The target is a protein from sordariomycete fungi that contains an "up-regulated during septation protein 1" domain; the sequence used here may be just one domain of it. The binding site lies mainly on helices, with some adjoining loop, and mixes hydrophobic, polar and charged side chains.

Target sequence: MSTDEIEVLRRQAMGQATQFGVLKSKDVDILSWELYSLDERCEYLRQTLRNLSSGRRNLQDRICMYLHSPRLAQFSHESLLKQEEALSELNMSIDDWIARQERAENRRTRVRQKLLEHIAATLMLDPRAGLRRRQSRKLHV

The binder is a 71-residue miniprotein with two helices joined by a loop, and it starts as: MIEELKELLAFIEAKEAILKEAKEKIEAVSGGGSKSLKDLAAEIDDWSRELAEEKKEVEKELKEEEEEEAK

A model of the two together, with the target as the first chain:
């Protein structure tokens, strides 16, 4: 089994991969960099949502404390209304960030799937499928 | 049968080389830092391990056939 014979078969496998629509090497590089970038973006979105949710909880607690205060009559209705308006704006912002996170996570899943399909397609290149059957029959003899 | 086993061995080695190249490209992107890229590299390692097991079986069969023919 010579180095030249191995190299010929390697070139044949690479040619078959290209012929059957497997990703090219350049496309693998592009998608790999995109996947790296998406991992960073998804972590950033997760952390941002965690921080926004904590802030929402704190604002809700403050509003609740105002409403249960024995000195409620001393507080401005305008101040309470401003806090409710801030809570509404925060809820809208959280919804927007959730949508951003869903889009980024969906793209990450698609990119990962494309890379896995490329590699699996390379492994499915087996022009000698009948060889395994002959090998199995010999073992049973 | 010896020639068919040698051809099968050459195809397994070609697949191993393709997986090695793919892993090198993926690891070059992140230096191994990205979770998704680490998971993908680990999947490639699993497939390479399966190929290595298949390679050992083919090599054993080839050695047995070559010893039988030498008689």
């Amino acid at each position: 089994m010579s180095t030249d014979e191995i190299e010929v078969l390697r070139r044949q496998a690479m040619g078959q991969a290209t012929q059957f629509g497997v990703l090219k090497s350049k496309d693998v590089d592009i998608l790999s960099w995109e996947l790296y970038s998406l991992d960073e973006r998804c972590e950033y979105l997760r952390q941002t949502l965690r921080n926004l949710s904590s802030g929402r909880r704190n604002l809700q607690d403050r509003i609740c404390m105002y409403l249960h205060s024995p000195r409620l009559a001393q507080f401005s209705h305008e101040s309470l209304l401003k806090q409710e308006e801030a809570l509404s704006e925060l809820n809208m912002s959280i919804d927007d960030w959730i949508a951003r996170q869903e889009r980024a996570e969906n793209r990450r899943t698609r990119v990962r799937q494309k890379l896995l399909e490329h590699i699996a397609a390379t492994l499915m290149l087996d022009p000698r499928a009948g060889l395994r059957r002959r090998q199995s029959r010999k073992l049973h003899v | 049968m010896i020639e068919e086993l040698k051809e099968l061995l050459a195809f397994i080695e070609a697949k191993e080389a393709i997986l090695k190249e793919a892993k090198e490209k993926i690891e070059a992107v992140s230096g191994g830092g990205s979770k998704s890229l680490k998971d993908l590299a680990a999947e490639i390692d699993d497939w390479s391990r399966e190929l290595a097991e298949e390679k050992k079986e083919v090599e054993k069969e080839l050695k047995e056939e070559e010893e039988e023919e030498a008689k």

Every structure and binding effect described here is computed, and none has been measured. Each variant is made from, and compared with, the working design, meaning the best so far. All substitutions are in the binder.

## Variant 1: I26L

Is there any binding benefit from I26L? The prediction shows neither benefit nor harm. In the binder's first helix, Ile26 only grazes the target's Ser32 and Ile119, and leucine has an equally light touch on target Val28 and Ser32. The binder shifts and loses contacts with target Arg10 and Met14, without a net cost. Ile26 stays.

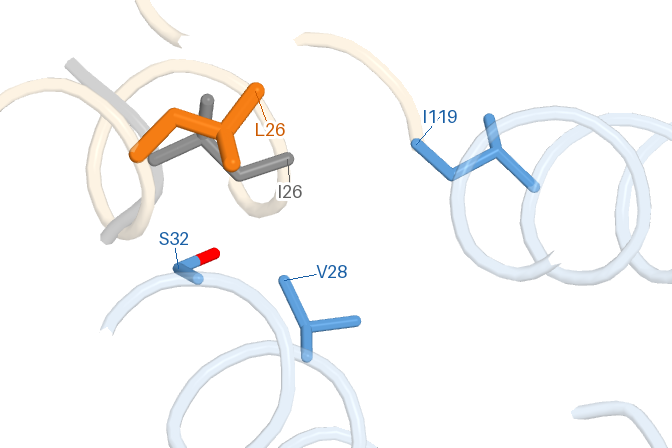
I26L beside target Val28, Ser32 and Ile119, with the old side chain in gray, the new one in orange and target residues in blue. In every panel, a dashed line is a polar contact in that particular model; the text goes by what most predictions agree on, which may be fewer bonds.

## Variant 2: L19F

What does L19F do to the binder's affinity for the target? Nothing meaningful; predicted affinity holds steady. Leu19, in the first helix, rests against target Leu123, and the larger phenylalanine also reaches target Ile119 and Thr122. Elsewhere, binder Glu13 replaces Glu21 as the salt-bridge partner of target Arg10. The ring evidently fits, but wider contact brings no advantage, and Leu19 stays.

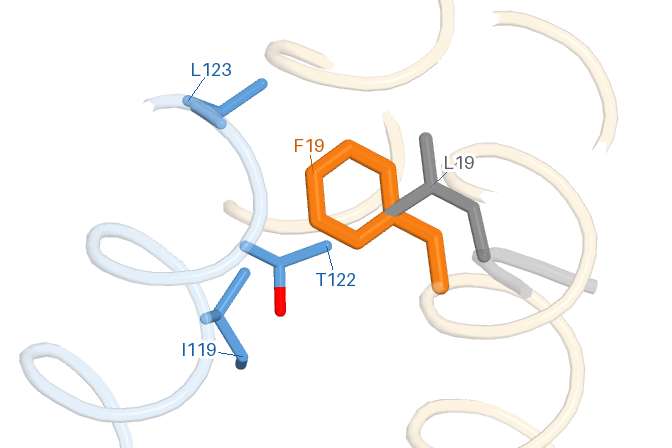
L19F with target Ile119, Thr122 and Leu123.

## Variant 3: A14G and K15V

Does A14G with K15V improve binding? No, it makes predicted binding worse. In the first helix, Ala14 lies against target Arg10, and Lys15 hydrogen-bonds to the backbone of target Leu123. The variant cannot be placed reliably, so its contacts are unknown. Valine's side chain cannot make that hydrogen bond, and glycine tends to loosen helices. Either could be responsible, and neither is kept.

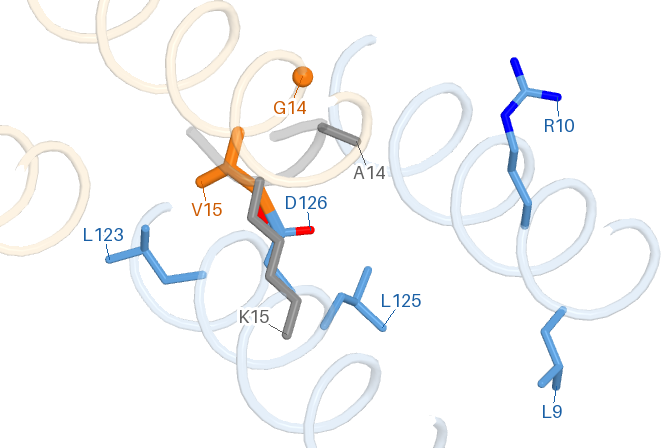
A14G and K15V near target Arg10, Leu123 and Leu125.

## Variant 4: K60E

Does the binder attach better after K60E? No, it is predicted to attach about as before. Position 60, in the second helix, has no lasting contact with the target as lysine or glutamate, which probably explains why reversing its charge matters so little. Contacts with target Arg10 vanish at no apparent cost, as in variant 1. The working design is unchanged.

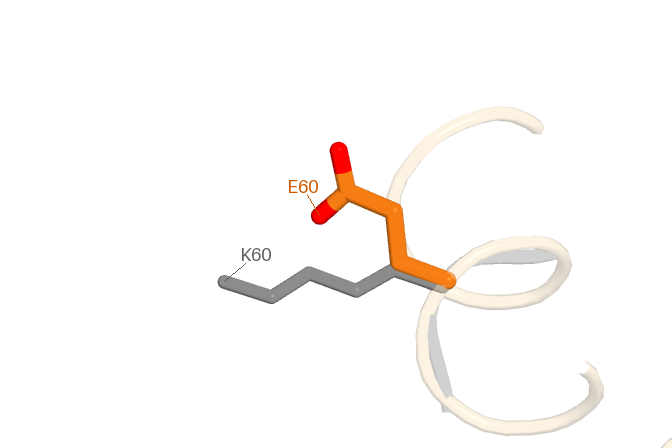
K60E, with the old binder laid onto the new pose and no target residue close enough to draw.

## Variant 5: A14S and L19E

Can A14S with L19E be ordered without worrying about losing binding? No, binding is expected to drop, and the variant's position on the target is uncertain. Serine suits a helix less well than Ala14, while glutamate puts a charge where Leu19 meets the hydrophobic target Leu123. Burying a charge is costly, though the two effects cannot be separated here. Both substitutions are discarded.

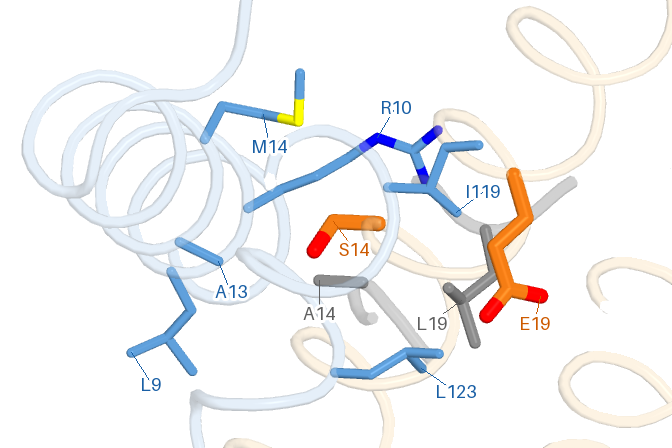
A14S and L19E near target Arg10, Ile119 and Leu123.

## Variant 6: L8E and I44V

What do L8E and I44V together do to the strength of the complex? They strengthen it in the prediction. Position 8, in the first helix, has no stable target contact before or after. In the second helix, Val44 keeps Ile44's contact with target Ile119. Binder Ala22 now meets Ile119 too, while binder Leu19 and Val29 lose touch with target Leu123 and Tyr36, respectively.

The smaller valine may let the helices settle differently, and glutamate may suit an exposed position better than leucine, but neither is tested alone. Both enter the working design.

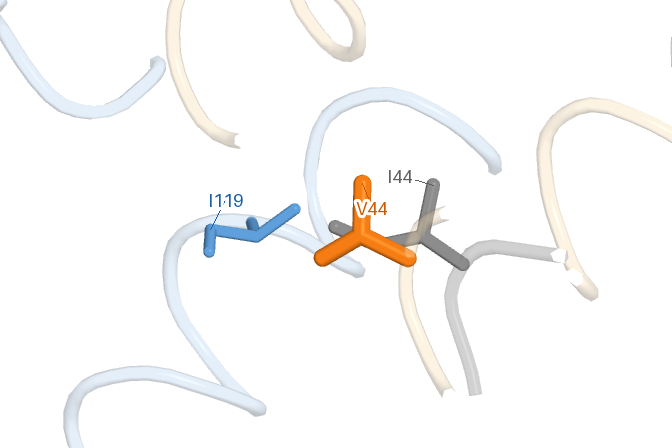
I44V against target Ile119.

## Variant 7: L37A and E57S

Is there any binding benefit from L37A with E57S? None; the pair is a predicted liability and leaves no trustworthy binding pose. Leu37, near the start of the second helix, nestles among target Ser32, Leu35 and Tyr36, whereas Glu57 has no regular partner on the target. The likelier cause is therefore alanine's inability to fill the leucine's space. Neither substitution is kept.

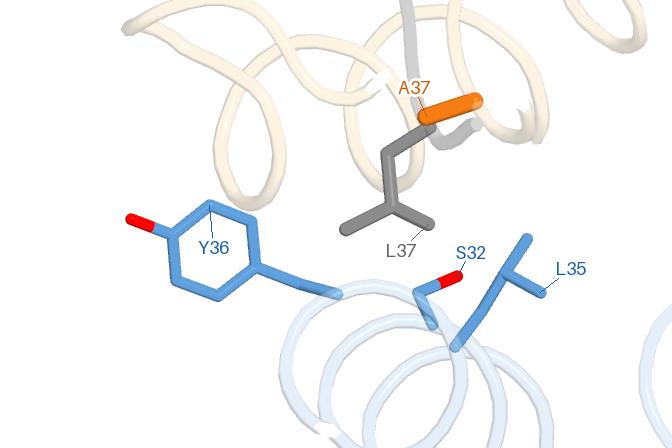
L37A with target Ser32, Leu35 and Tyr36.

## Variant 8: M1S

What does M1S do to affinity? Predicted affinity hardly moves. The binder's first residue makes no persistent target contact as methionine or serine, so it has little to lose. Elsewhere, binder Val29 regains target Tyr36 and binder Glu43 leaves target Leu116. The binder keeps Met1.

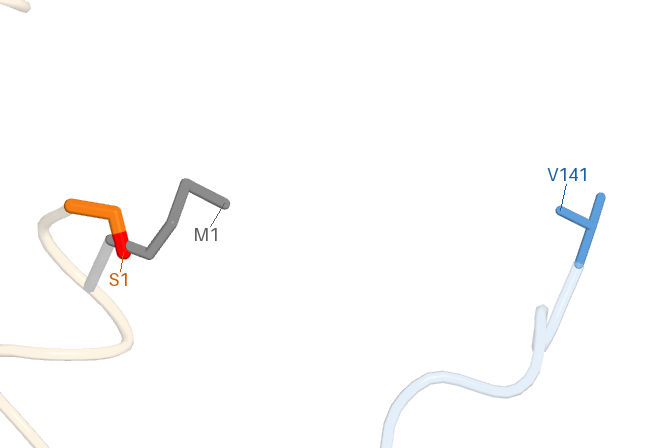
M1S with target Val141.

## Variant 9: V29M and L37Y

Does V29M with L37Y improve binding? No, it makes predicted binding much worse, and the model cannot settle on a placement. Val29, late in the first helix, sits against target Ser32 and Trp33, next to the patch that binder Leu37 occupies. A long methionine and a bulky tyrosine may overcrowd this stretch of target helix, though their shares of the loss are unknown. Both are dropped.

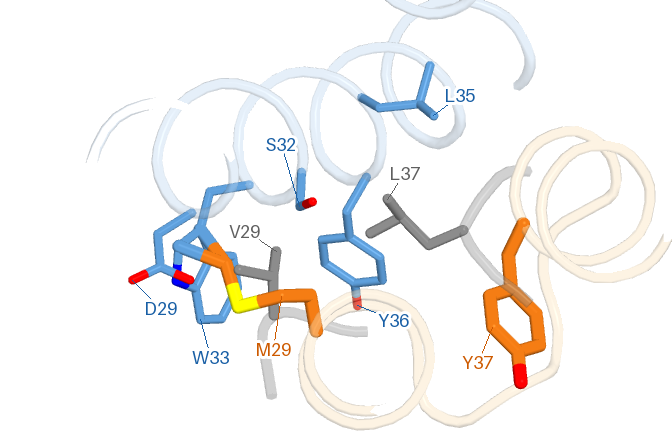
V29M and L37Y with target Ser32, Trp33, Leu35 and Tyr36.

## Variant 10: S34F

Does the binder attach better after S34F? No, it is predicted to attach far less well, with no dependable pose. Ser34, in the connecting loop, touches target Tyr36 and hydrogen-bonds to target Asp39, which also bonds to the backbone of binder Lys35 and Ser36. Phenylalanine lacks the hydroxyl, and its bulk could disturb this whole network. Because the substitution is made alone, it is direct evidence that position 34 is sensitive. Ser34 stays.

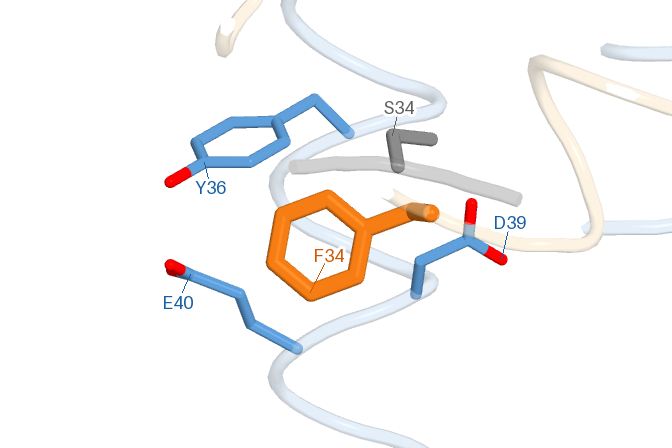
S34F beside target Tyr36, Asp39 and Glu40.

## Variant 11: I26T and L37M

Can I26T with L37M be ordered without risking binding? No, binding is expected to fall steeply, and the arrangement of the complex becomes doubtful. Threonine makes position 26, lightly in touch with target Ser32 and Ile119, smaller and more polar. Methionine is hydrophobic but lacks the branched shape that Leu37 presents to target Leu35 and Tyr36. Either change could loosen the fit, and both are set aside.

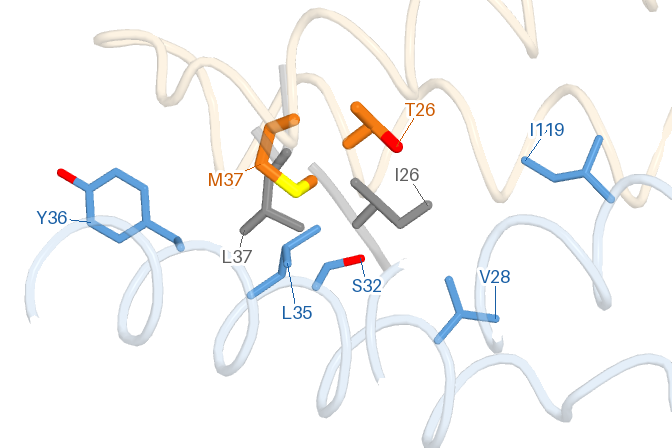
I26T and L37M with target Ser32, Leu35, Tyr36 and Ile119.

## Variant 12: F11W and K15L

What do F11W and K15L do to the strength of the complex? They weaken it in the prediction, and the new contacts cannot be read with confidence. Phe11, in the first helix, lies against target Ala13, Gln16 and Asp126, where tryptophan may be too large. Lys15 runs along target Thr122 and Leu123, and leucine cannot supply its hydrogen bond to the Leu123 backbone. That bond is a suspect shared with variant 3, but neither variant isolates it. The working design stands.

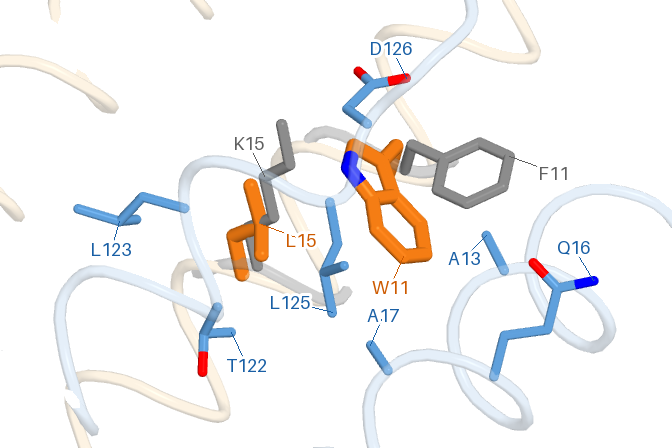
F11W and K15L with target Ala13, Gln16, Thr122, Leu123 and Asp126.

## Variant 13: V29I

Is there any binding benefit from V29I? Yes, a predicted benefit. Isoleucine meets the same target residues as valine, Ser32 and Trp33, while binder Ala10 loses contact with target Leu9. No new partner explains the gain. Plausibly, one extra carbon fills the space by the tryptophan more snugly while preserving valine's branching, which the methionine of variant 9 lacks. Ile29 joins the working design.

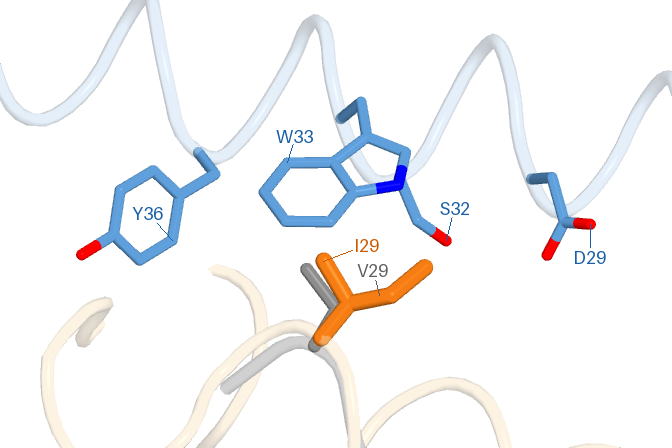
V29I with target Asp29, Ser32, Trp33 and Tyr36.

## Variant 14: E4A and L37Y

What does E4A with L37Y do to affinity? It lowers predicted affinity sharply and leaves the pose unresolved. Glu4, early in the first helix, only skims target Arg128, whereas Leu37 is well seated against target Ser32, Leu35 and Tyr36. Tyr37 has now accompanied a large loss with two different partners, which suggests its ring does not fit. Neither substitution is kept.

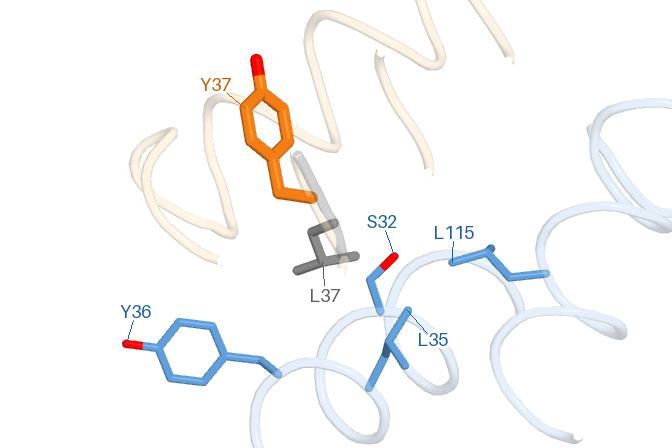
L37Y, laid onto the earlier design's pose, with target Ser32, Leu35, Tyr36 and Leu115.

## Variant 15: E4I

Does E4I improve binding? No, it is roughly neutral in the prediction. Isoleucine brushes target Arg128 as lightly as glutamate does. The negative charge thus seems dispensable here, which points further toward L37Y as the problem in variant 14. Glu4 stays.

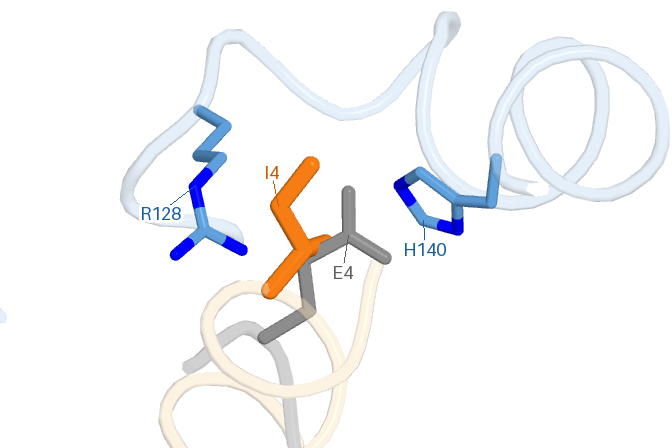
E4I near target Arg128 and His140.

## Variant 16: E3I and L40H

Does the binder attach better after E3I and L40H? No, it is predicted to attach less well. Near the binder's N terminus, Ile3 loses Glu3's contact with target Met1. In the second helix, His40 still meets target Leu115 and Leu116, but a polar ring is probably a poorer match for them than leucine.

Binder Ala22 also leaves target Ile119, and binder Trp47 leaves target Leu116 and Ala120, although the first helix gains contacts elsewhere. The loss cannot be assigned to one substitution, and both are dropped.

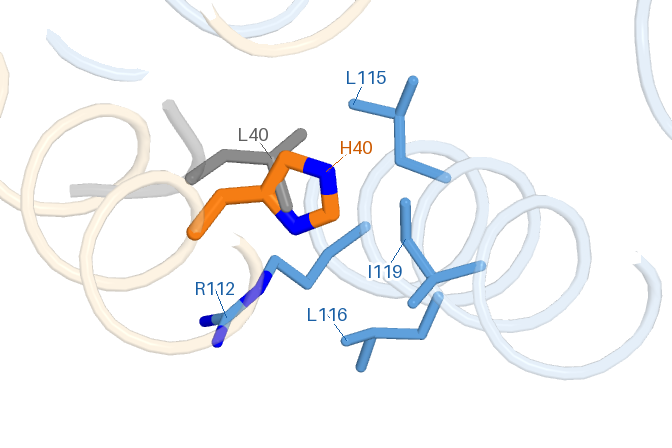
L40H with target Arg112, Leu115, Leu116 and Ile119.

## Variant 17: L40I

Can L40I be ordered without worrying about losing binding? Yes, as far as the prediction goes: binding should improve. Isoleucine keeps the contacts with target Leu115 and Leu116 and adds one with target Arg112. It is the same size as leucine and similarly hydrophobic, so the gain probably comes from shape, with the branch closer to the backbone. Ile40 enters the working design.

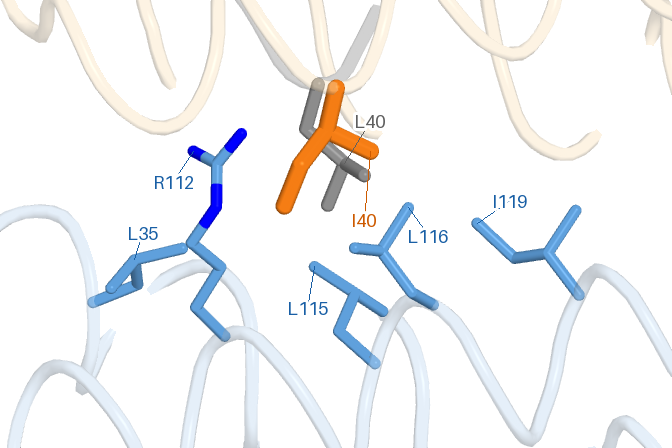
L40I with target Arg112, Leu115, Leu116 and Ile119.

## Variant 18: I26F

What does I26F do to the strength of the complex? It weakens the modelled complex. Ile26 lightly touches target Val28, Ser32 and Ile119, while phenylalanine presses against target Ser32, Leu115 and Ile119. The fuller contact does not explain the loss. Since the equally sized leucine is tolerated here, the ring may simply be too bulky to fit without strain. Ile26 stays.

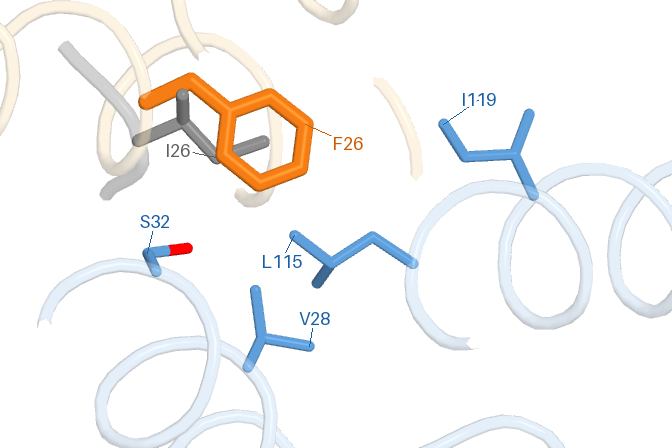
I26F with target Val28, Ser32, Leu115 and Ile119.

## Variant 19: A14L and A22M

Is there any binding benefit from A14L with A22M? Yes, the pair brings a predicted benefit. Both positions are in the first helix. Leu14 rests on target Ala13, where alanine touched target Arg10. Ala22 reaches only target Ile119, whereas Met22 extends across target Leu115, His118 and Ile119.

Nearby, binder Leu19 gains target Ile119, Glu21 hydrogen-bonds to target Ser25, and Lys25 meets target Val28. The second helix gives up some contact with target Leu116 and Ala120. Methionine filling spare hydrophobic space is an attractive explanation, but leucine may contribute too. Both are kept.

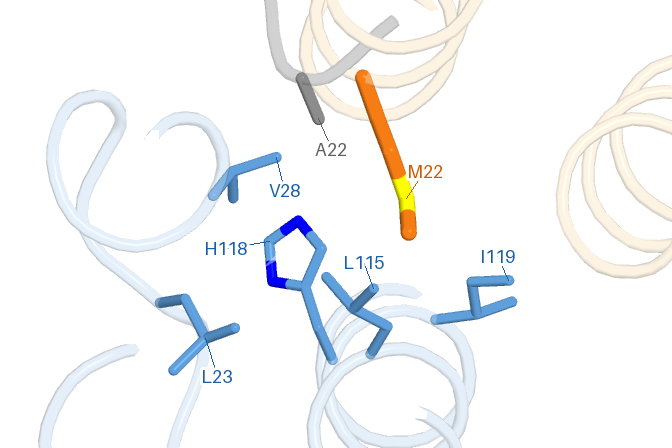
A22M with target Val28, Leu115, His118 and Ile119.

## The resulting design

The best design overall is variant 19, carrying L8E, A14L, A22M, V29I, L40I and I44V. It is predicted to bind far better than the starting design, and its interface is modelled with confidence.

Final sequence: MIEELKEELAFIELKEAILKEMKEKIEAISGGGSKSLKDIAAEVDDWSRELAEEKKEVEKELKEEEEEEAK

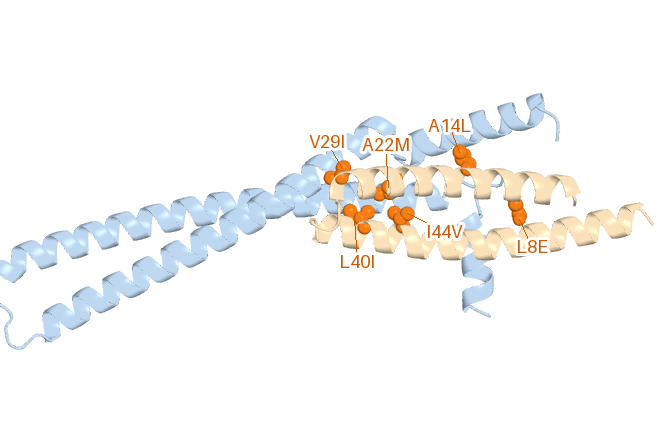
The whole final complex, with the target in pale blue, the binder in pale orange and side chains that differ from the start as orange spheres.

## What this target wants from a binder

The predictions favor closely fitted hydrophobic side chains along the target helix bearing Leu115, Ile119 and Leu123. Binder Leu19, Met22, Ile40, Val44 and Trp47 cover this surface, and isoleucine at 40 is supported by a single substitution. Against target Ser32, Trp33, Leu35 and Tyr36, the favored binder residues are isoleucine at 29 and leucine at 37. Every variant replacing Leu37 fares worse, though each also carries a second change.

Polar contacts frame this core. The predictions favor a small hydrogen-bonding residue at binder position 34, where serine joins Ser36 and the Lys35 backbone in holding target Asp39. They also support keeping binder Lys15, which bonds to the backbone of target Leu123 and Leu125, and its neighbor Phe11, although neither is tested alone. Binder Lys25 keeps its salt bridge to target Asp29 from start to finish, but is never varied.

The changes to avoid, by these predictions, are phenylalanine at binder positions 26 and 34 and, less certainly, tyrosine at 37, glycine or serine at 14, and polar or charged residues at 19 and 40. The substitutions tried alone at binder positions 1, 4 and 60 make little difference. Extra contact is no guarantee of a gain: the predictions favor side chains whose shape matches the space available.